Designing an antibody Fv against a maleylpyruvate isomerase N-terminal domain

The target is a maleylpyruvate isomerase N-terminal domain-containing protein from Micrococcales, possibly a single domain of it: MTEHASQLCRQAQARLMHRVVQLTDKDIRSPSLLPDWTVGHVLTHLARNADAHSRRLSGALHGRDVPKYESGQEQRRNEIQEGSTRSAREIIADLNVSMSHLEEIFTQCTSSRVA

The starting Fv, numbered sequentially along each chain: VH: QVQLQQSDAELVKPGASVKISCKASGYTYTKDESHWAKQKPEQGLEWIGYILDEFDLTKYNEKFKGKATLTADKSSSTAYMQLNSLTSEDSAVYFCKRAHLDHWGQGTTLTVSS VL: DIQMTQSPASLSVSVGETVTITCRASENIVGLLAWYQQKQGKSPQLLVYAGKNSNDGVPSRFSGSGSGTQYSLKINSLQSEDFGSYYCQHSLGGRWTFGGGTRLEIK

This is the structural model for those sequences.
Amino acid sequence: MTEHASQLCRQAQARLMHRVVQLTDKDIRSPSLLPDWTVGHVLTHLARNADAHSRRLSGALHGRDVPKYESGQEQRRNEIQEGSTRSAREIIADLNVSMSHLEEIFTQCTSSRVA
Amino acid sequence: QVQLQQSDAELVKPGASVKISCKASGYTYTKDESHWAKQKPEQGLEWIGYILDEFDLTKYNEKFKGKATLTADKSSSTAYMQLNSLTSEDSAVYFCKRAHLDHWGQGTTLTVSS
Amino acid sequence: DIQMTQSPASLSVSVGETVTITCRASENIVGLLAWYQQKQGKSPQLLVYAGKNSNDGVPSRFSGSGSGTQYSLKINSLQSEDFGSYYCQHSLGGRWTFGGGTRLEIK
């Protein structure tokens, strides 16, 4: 079961990155389907969500109870706003790092439970 | 402007250990991987591994497990690589890079003299 | 691990010529491929990220292309400052693998 979930996660991340690597600076600045958010906002939000899940899973591996968000709602909004102004290169790198972290921690969780 | 400053060149004897540092000056994202690579004279680049201190996560190229140990200090924005049981095969330039940045540190030359 | 096969290992060409360097990955790397230029005694310098996107300040004569497992760096109208070594590198899954490199020598 956890191996199947890990495969689905890897597949979803690969599909996302395939689309994201094609984006230019112009694309990053384009409106998204969410009001007042550009594509850059959406992608930055996804990266910060991946980080939040990584913190919670890492905490679970070490027996710690970690809040979903490390900061308040206003700081989270500021981080997304600041991140959205970055170049496509920076946002692509951010997503690759964030997704790679989550995948690695998820793998450690499944290995720990099986062992 | 973010700069990656690596520690000075080292001349050491076989069998010793060395610890190379890589400090980021300016704002640095703590959720970014600090990567290391090795380059022997007139040769290509070899990836050693990374550390992401925020999540206590390290990943190594299998070739360097036991040779290299990666650590970091969040408060000083500094990543470290310790190389153990040095031999002449460890003589190289070592580079650091944050995955998020588009540039590398200036390199640290390690010379292991017999 | 994902293997990167870079070719050619070396080239000797004249200023003004067009050069193509290739990298083949053993698995689909979803376009997470970078190209670097390295001058002797210097750090690598990023030319192309994400397969085809030029880094800021890189001359337009450098272009990346490819997808899946096959990637290329093209240098149009070579200049004397373009000699040096070139490396591809994938970053998929947080692991990095460099191609073996291409030494570009100007005749």
């Amino acid at each position: 079961m956890t191996e199947h979930a890990s495969q689905l996660c890897r597949q979803a991340q690969a599909r996302l990155m395939h689309r994201v690597v094609q984006l230019t600076d112009k694309d990053i600045r384009s409106p998204s389907l969410l009001p007042d958010w550009t594509v850059g906002h959406v992608l930055t939000h996804l990266a910060r969500n991946a980080d939040a899940h990584s913190r919670r899973l890492s905490g679970a591996l070490h027996g710690r109870d970690v809040p979903k968000y490390e900061s308040g709602q206003e700081q989270r909004r500021n981080e997304i706003q600041e991140g959205s102004t970055r170049s496509a290169r920076e946002i692509i790198a951010d997503l690759n790092v964030s997704m790679s972290h989550l995948e690695e921690i998820f793998t450690q969780c499944t290995s720990s439970r099986v062992a | 402007q973010v700069q990656l400053q690596q520690s000075d060149a080292e001349l050491v004897k076989p069998g010793a250990s060395v610890k190379i540092s890589c400090k980021a000056s300016g704002y640095t994202y703590t959720k970014d991987e600090s990567h290391w690579a090795k380059q022997k004279p007139e040769q290509g680049l070899e990836w050693i591994g990374y550390i992401l201190d925020e999540f206590d996560l390290t990943k190594y190229n299998e070739k360097f497990k036991g040779k290299a140990t990666l650590t970091a200090d969040k408060s000083s924005s500094t990543a470290y690589m310790q190389l153990n049981s040095l031999t002449s095969e460890d003589s190289a330039v070592y580079f650091c890079k944050r995955a998020h940045l588009d540039h590398w540190g200036q390199g640290t030359t390690l010379t292991v003299s017999s | 691990d994902i293997q990167m096969t870079q070719s050619p290992a070396s080239l000797s060409v004249s200023v003004g010529e067009t050069v193509t360097i290739t990298c083949r990955a053993s698995e689909n790397i979803v376009g997470l491929l970078a190209w670097y230029q390295q001058k002797q005694g210097k750090s690598p310098q990023l030319l192309v990220y994400a397969g085809k996107n030029s880094n800021d300040g890189v001359p337009s004569r450098f272009s990346g292309s490819g997808s899946g497992t096959q990637y290329s760096l093209k240098i149009n109208s070579l200049q004397s400052e373009d000699f040096g070594s070139y490396y591809c590198q994938h970053s998929l899954g947080g692991r990095w693998t460099f191609g073996g490199g291409t030494r570009l020598e100007i005749k």

All structures and binding outcomes here come from computation, not experiment.

Round 1 makes the edit VL N55D, and predicted binding is essentially unchanged. The asparagine only grazes target R89, whereas aspartate forms a salt bridge with it. The new charge pair brings no evident benefit, so the starting design remains the parent.

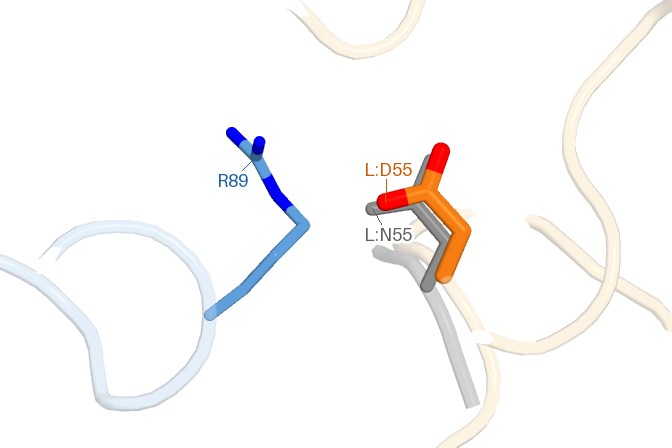
VL N55D beside target R89, with the old side chain gray, the new one orange and target residues blue. The close-ups each come from a single predicted structure, whose polar contacts are dashed; some don't hold up in repeat predictions, and the text doesn't count them.

Round 2 combines VH L52V, VH L57P and VL Y49F, and predicted binding is sharply reduced. Both leucines lie against target H101, with L57 also reaching target E104. Valine loses its contact, proline only skims the surface, and VH E33 loses its hydrogen bond to H101. VL F49 still meets target R89, so the damage probably centers on H101. The edits are discarded.

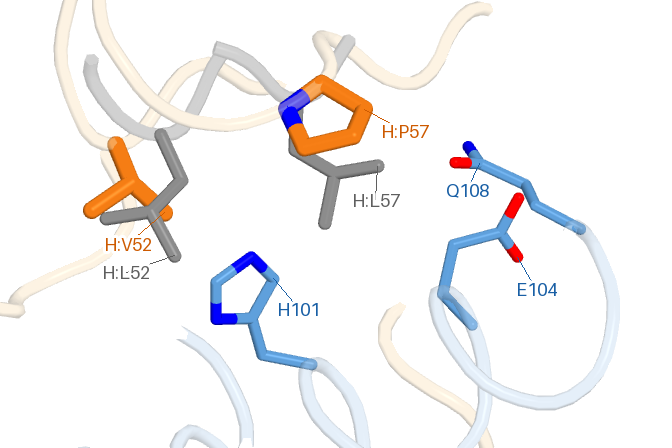
VH L57P and L52V with target H101, E104 and Q108.

Round 3, with VH D32I, VH F55Y and VL S91N, comes out behind the parent in the prediction. VH F55 rests against target D51, S54, R55, H101 and I105. Tyrosine gains a backbone hydrogen bond with target S58 but leaves D51 and H101. VL N91 keeps only the backbone hydrogen bond to target N96, and VH 32 has no steady contact either way. No single edit can be blamed, and none is kept.

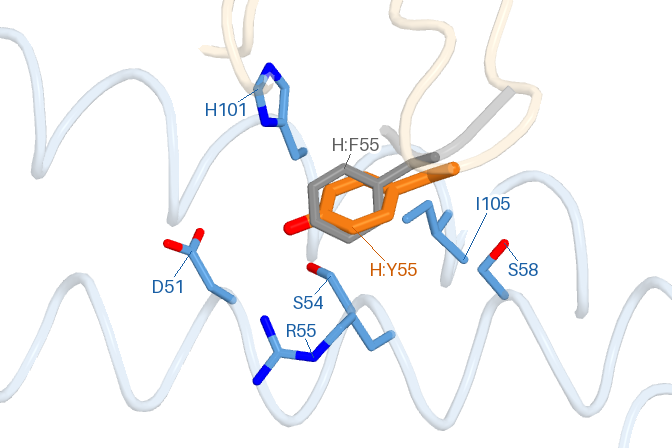
VH F55Y with target D51, S54, R55, S58, H101 and I105.

Round 4 tries VH L52I, VL G31N and VL L92I, which are predicted to destabilize the complex severely. In the parent, VH L52 touches target H101, VL G31 grazes target V21, and VL L92 has no steady partner. The variant cannot be placed reliably, so its contacts offer no explanation, and the parent stands.

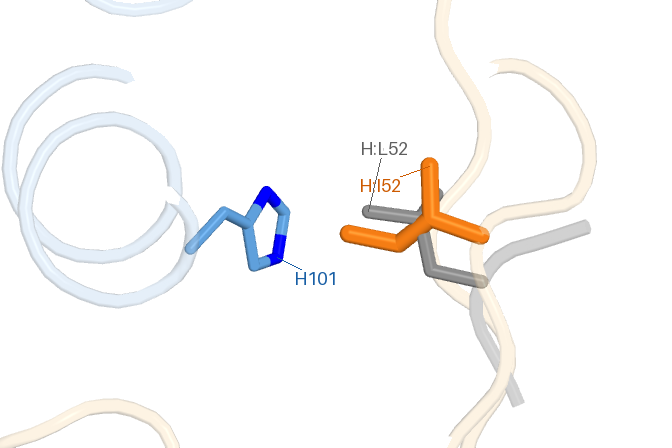
VH L52I with target H101.

In round 5, VH D32G reduces predicted binding. Neither side chain steadily touches the target, yet VH H100 in CDR-H3 loses its contacts with target R89 and D94. Glycine may loosen CDR-H1 and disturb the neighboring loop. The aspartate stays.

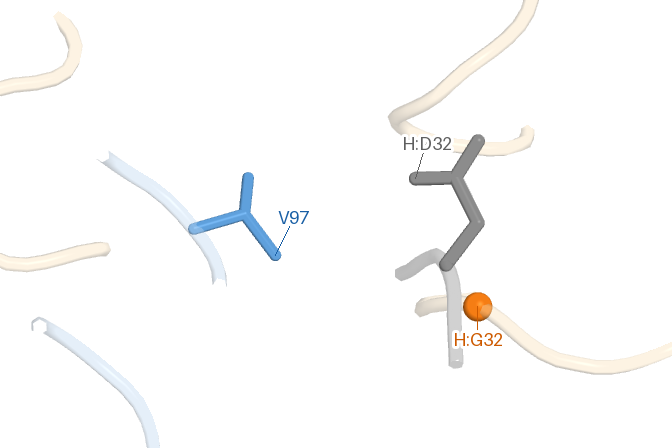
VH D32G with target V97.

In round 6, VH E33D improves predicted binding. Aspartate, shorter by a methylene, gives up contact with target V97 but keeps the hydrogen bond to target H101. Elsewhere, VH H100 gains a hydrogen bond to target D94, and VH T58 a backbone one with target Q108. The shorter acid may let the surrounding loops settle better. This design becomes the parent.

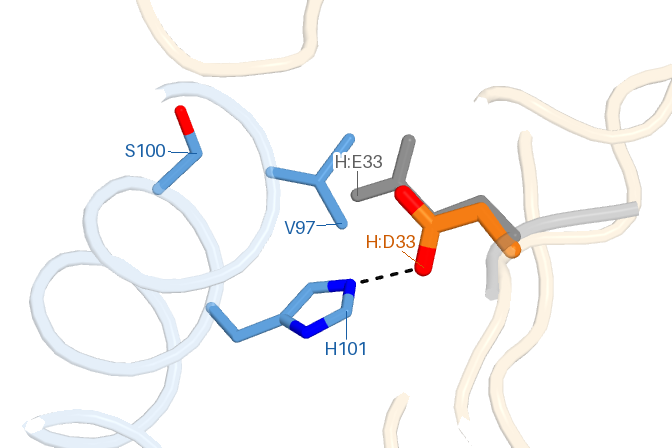
VH E33D with target V97, S100 and H101.

Round 7 tests VH D33L, which falls far behind in the prediction. Leucine touches target V97 but loses H101 altogether, and VH Y29 loses a hydrogen bond to target R48. A branched, nonpolar side chain seems a poor fit beside this histidine, and D33 is retained.

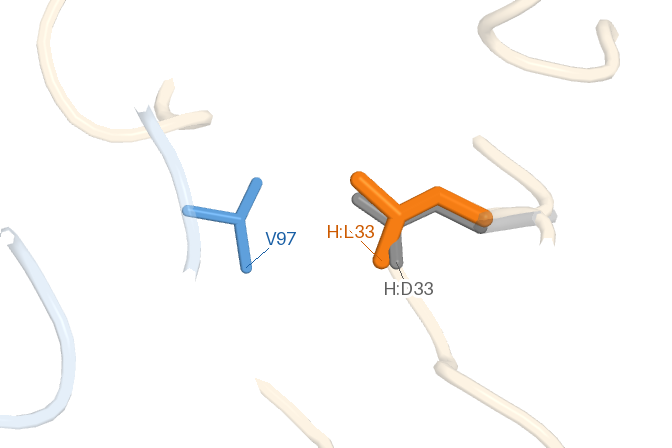
VH D33L with target V97, the old binder laid onto the new pose.

Round 8 brings VH E54Y, VH D56Y and VL Y49W, together predicted to stabilize the complex. VH E54 sits near target E70, a like charge, and tyrosine replaces that repulsion with a hydrogen bond. VH Y56 trades a salt bridge to target R64 for packing and a hydrogen bond, while VL W49 keeps the contact with target R89. Relieving the repulsion is a plausible cause, though it is not isolated. All three edits carry forward.

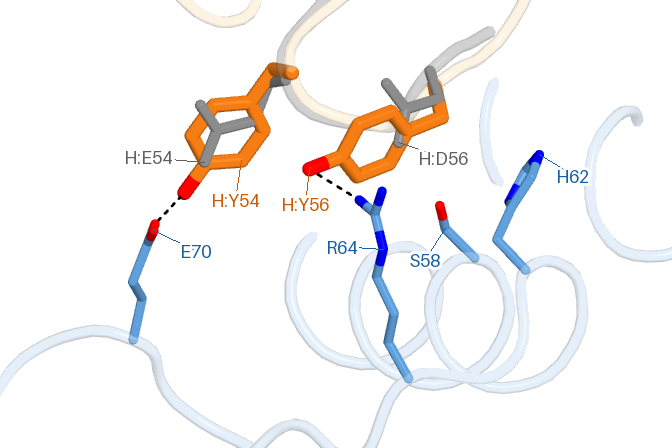
VH D56Y and E54Y with target S58, H62, R64 and E70.

Round 9 makes VH L52N, VH Y56D, VL W49Y and VL G93R, and comes out ahead in the prediction. VH N52 turns a nonpolar contact with target H101 into a hydrogen bond. VL R93 reaches along target R10 and E103, where glycine made little contact, though it shares R10's charge. The other two edits restore starting residues, suggesting that neither VH Y56 nor VL W49 is essential. Credit belongs to the set, which becomes the parent.

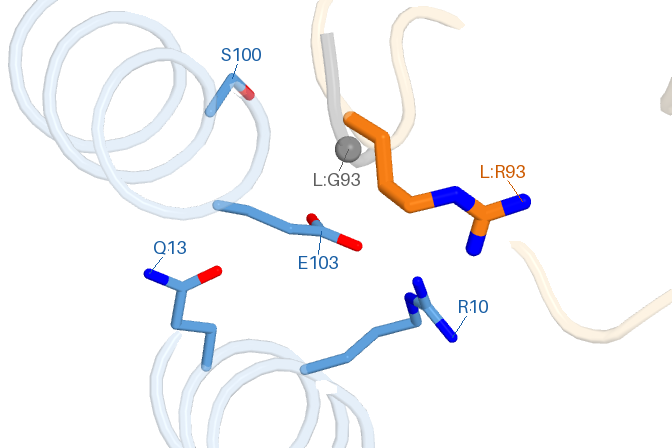
VL G93R with target R10, Q13, S100 and E103.

With VL N53V in round 10, predicted binding is reduced. The asparagine in CDR-L2 hydrogen-bonds to the backbone of target L23, in a loop. Valine's side chain cannot do so and finds no steady substitute, which probably explains the loss. N53 stays.

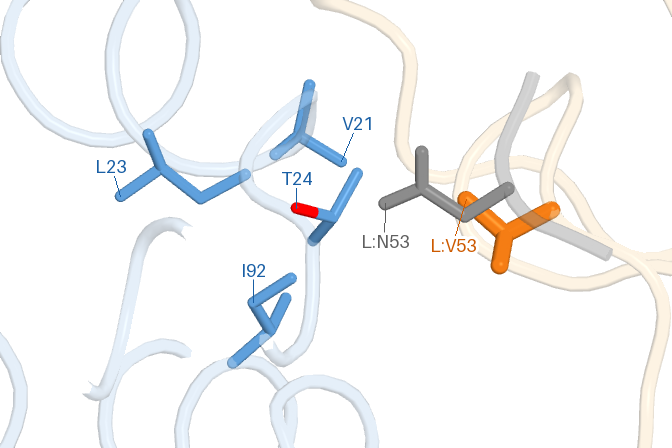
VL N53V with target V21, L23, T24 and I92.

Round 11 combines VH Y29G, VH N52G and VL G31K, and is predicted to destabilize the complex greatly. The glycines remove hydrogen bonds to target R48 and H101 respectively, and VH K31 loses its salt bridge to target D51. The new VL lysine leans on target V21, apparently too little to compensate. The parent is kept.

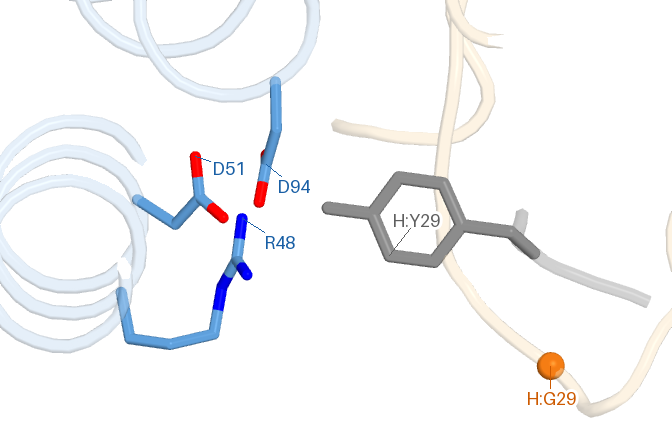
VH Y29G with target R48, D51 and D94.

Round 12 tries VH D33M and leaves predicted binding about the same. Methionine lies against target V97 and H101, while the hydrogen bonds to H101 from VH 33 and N52 disappear. Those bonds are therefore replaceable. Unlike leucine in an earlier parent, flexible methionine maintains contact with the histidine, which may be what matters. The parent keeps D33.

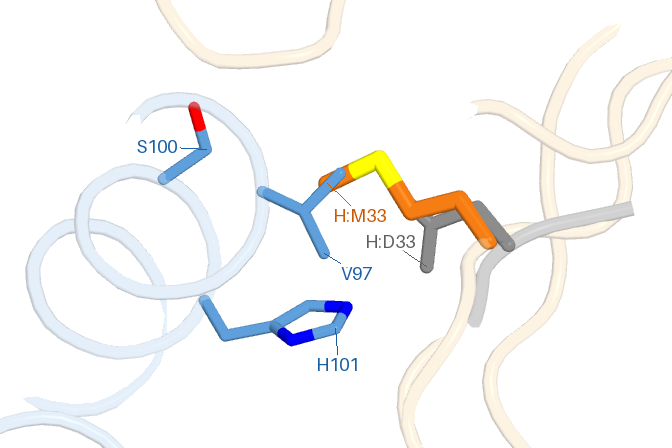
VH D33M with target V97, S100 and H101.

Round 13, with VH Y54F, VH F55E and VL N53D, lands far behind in the prediction. Without its hydroxyl, VH 54 loses target E70. Glutamate at VH 55 abandons the ring's broad contact and puts a negative charge near target D51. VL D53 loses the hydrogen bond to target L23. Each could contribute, and all are dropped.

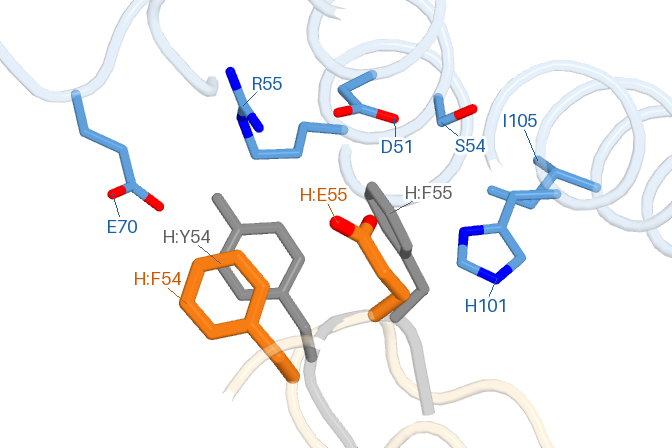
VH F55E and Y54F with target D51, S54, R55, E70, H101 and I105.

In round 14, VH D33E, VL V30L and VL Y49L strongly reduce predicted binding. VH E33 still bonds to target H101, but the edit reverses the gain made in round 6. VL L30 keeps target A14 and loses H18, while VL L49 still touches target R89. These modest local changes do not fully explain so large a drop. The parent stands.

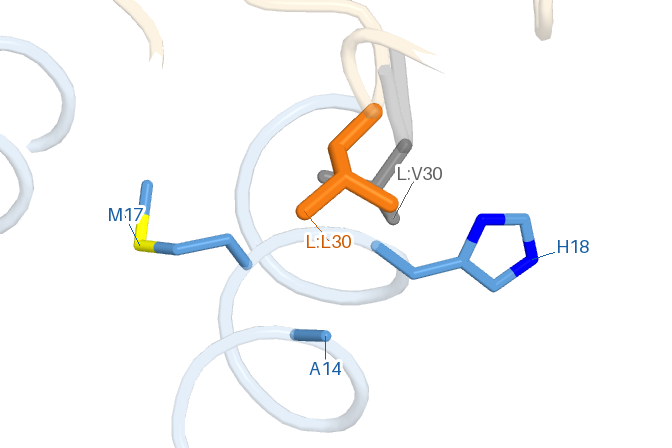
VL V30L with target A14, M17 and H18.

Round 15 makes VH F55Q, VH L57K and VL N53F, and predicted binding is greatly reduced. The edits replace nonpolar side chains that cover target H101 and I105, along with the amide that bonds to target L23. No trustworthy pose emerges, so the new contacts are unknown, and the edits are discarded.

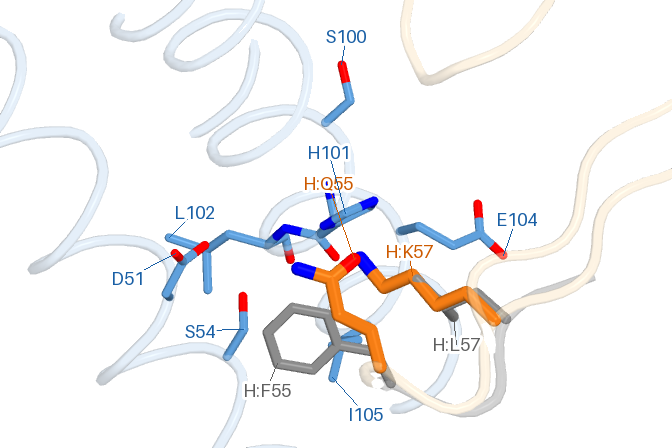
VH F55Q and L57K with target D51, S54, S100, H101, L102, E104 and I105, the variant laid onto the earlier design's pose.

The best design is the one from round 9, carrying VH E33D, L52N and E54Y and VL G93R. It comes out far ahead of the start in the prediction, with a confidently modelled interface: VH: QVQLQQSDAELVKPGASVKISCKASGYTYTKDDSHWAKQKPEQGLEWIGYINDYFDLTKYNEKFKGKATLTADKSSSTAYMQLNSLTSEDSAVYFCKRAHLDHWGQGTTLTVSS VL: DIQMTQSPASLSVSVGETVTITCRASENIVGLLAWYQQKQGKSPQLLVYAGKNSNDGVPSRFSGSGSGTQYSLKINSLQSEDFGSYYCQHSLRGRWTFGGGTRLEIK

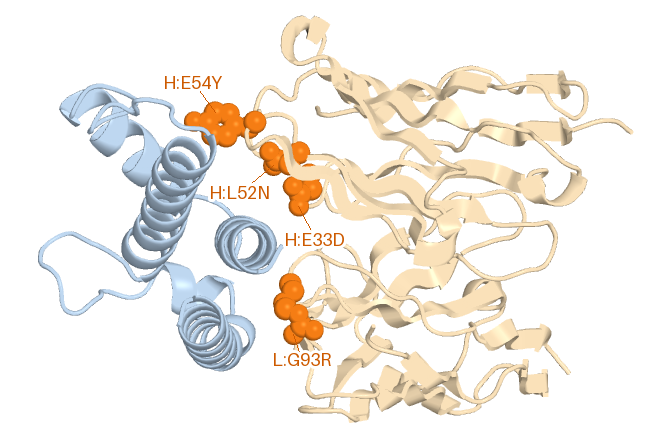
The whole final complex, with the target pale blue, the binder pale orange and side chains that differ from the start as orange spheres.

The predictions favor a binder that surrounds target H101: aspartate or methionine at VH 33, asparagine at VH 52, phenylalanine at VH 55 and leucine at VH 57. They also favor hydrogen-bonding side chains farther out, with VH Y54 facing target E70 and VL N53 facing the backbone of target L23, and they accommodate arginine at VL 93. The modelled interface further rests on VH Y29, K31, K59 and H100, against target R48, D51, E104 and D94 respectively, and on VL V30, L32 and A50 along the target helix from A14 to V21.

Single edits argue against leucine or glutamate at VH 33, glycine at VH 32 and valine at VL 53. Combined edits suggest, less firmly, avoiding acids near target D51 or E70 and any substitution that strips the packing from H101.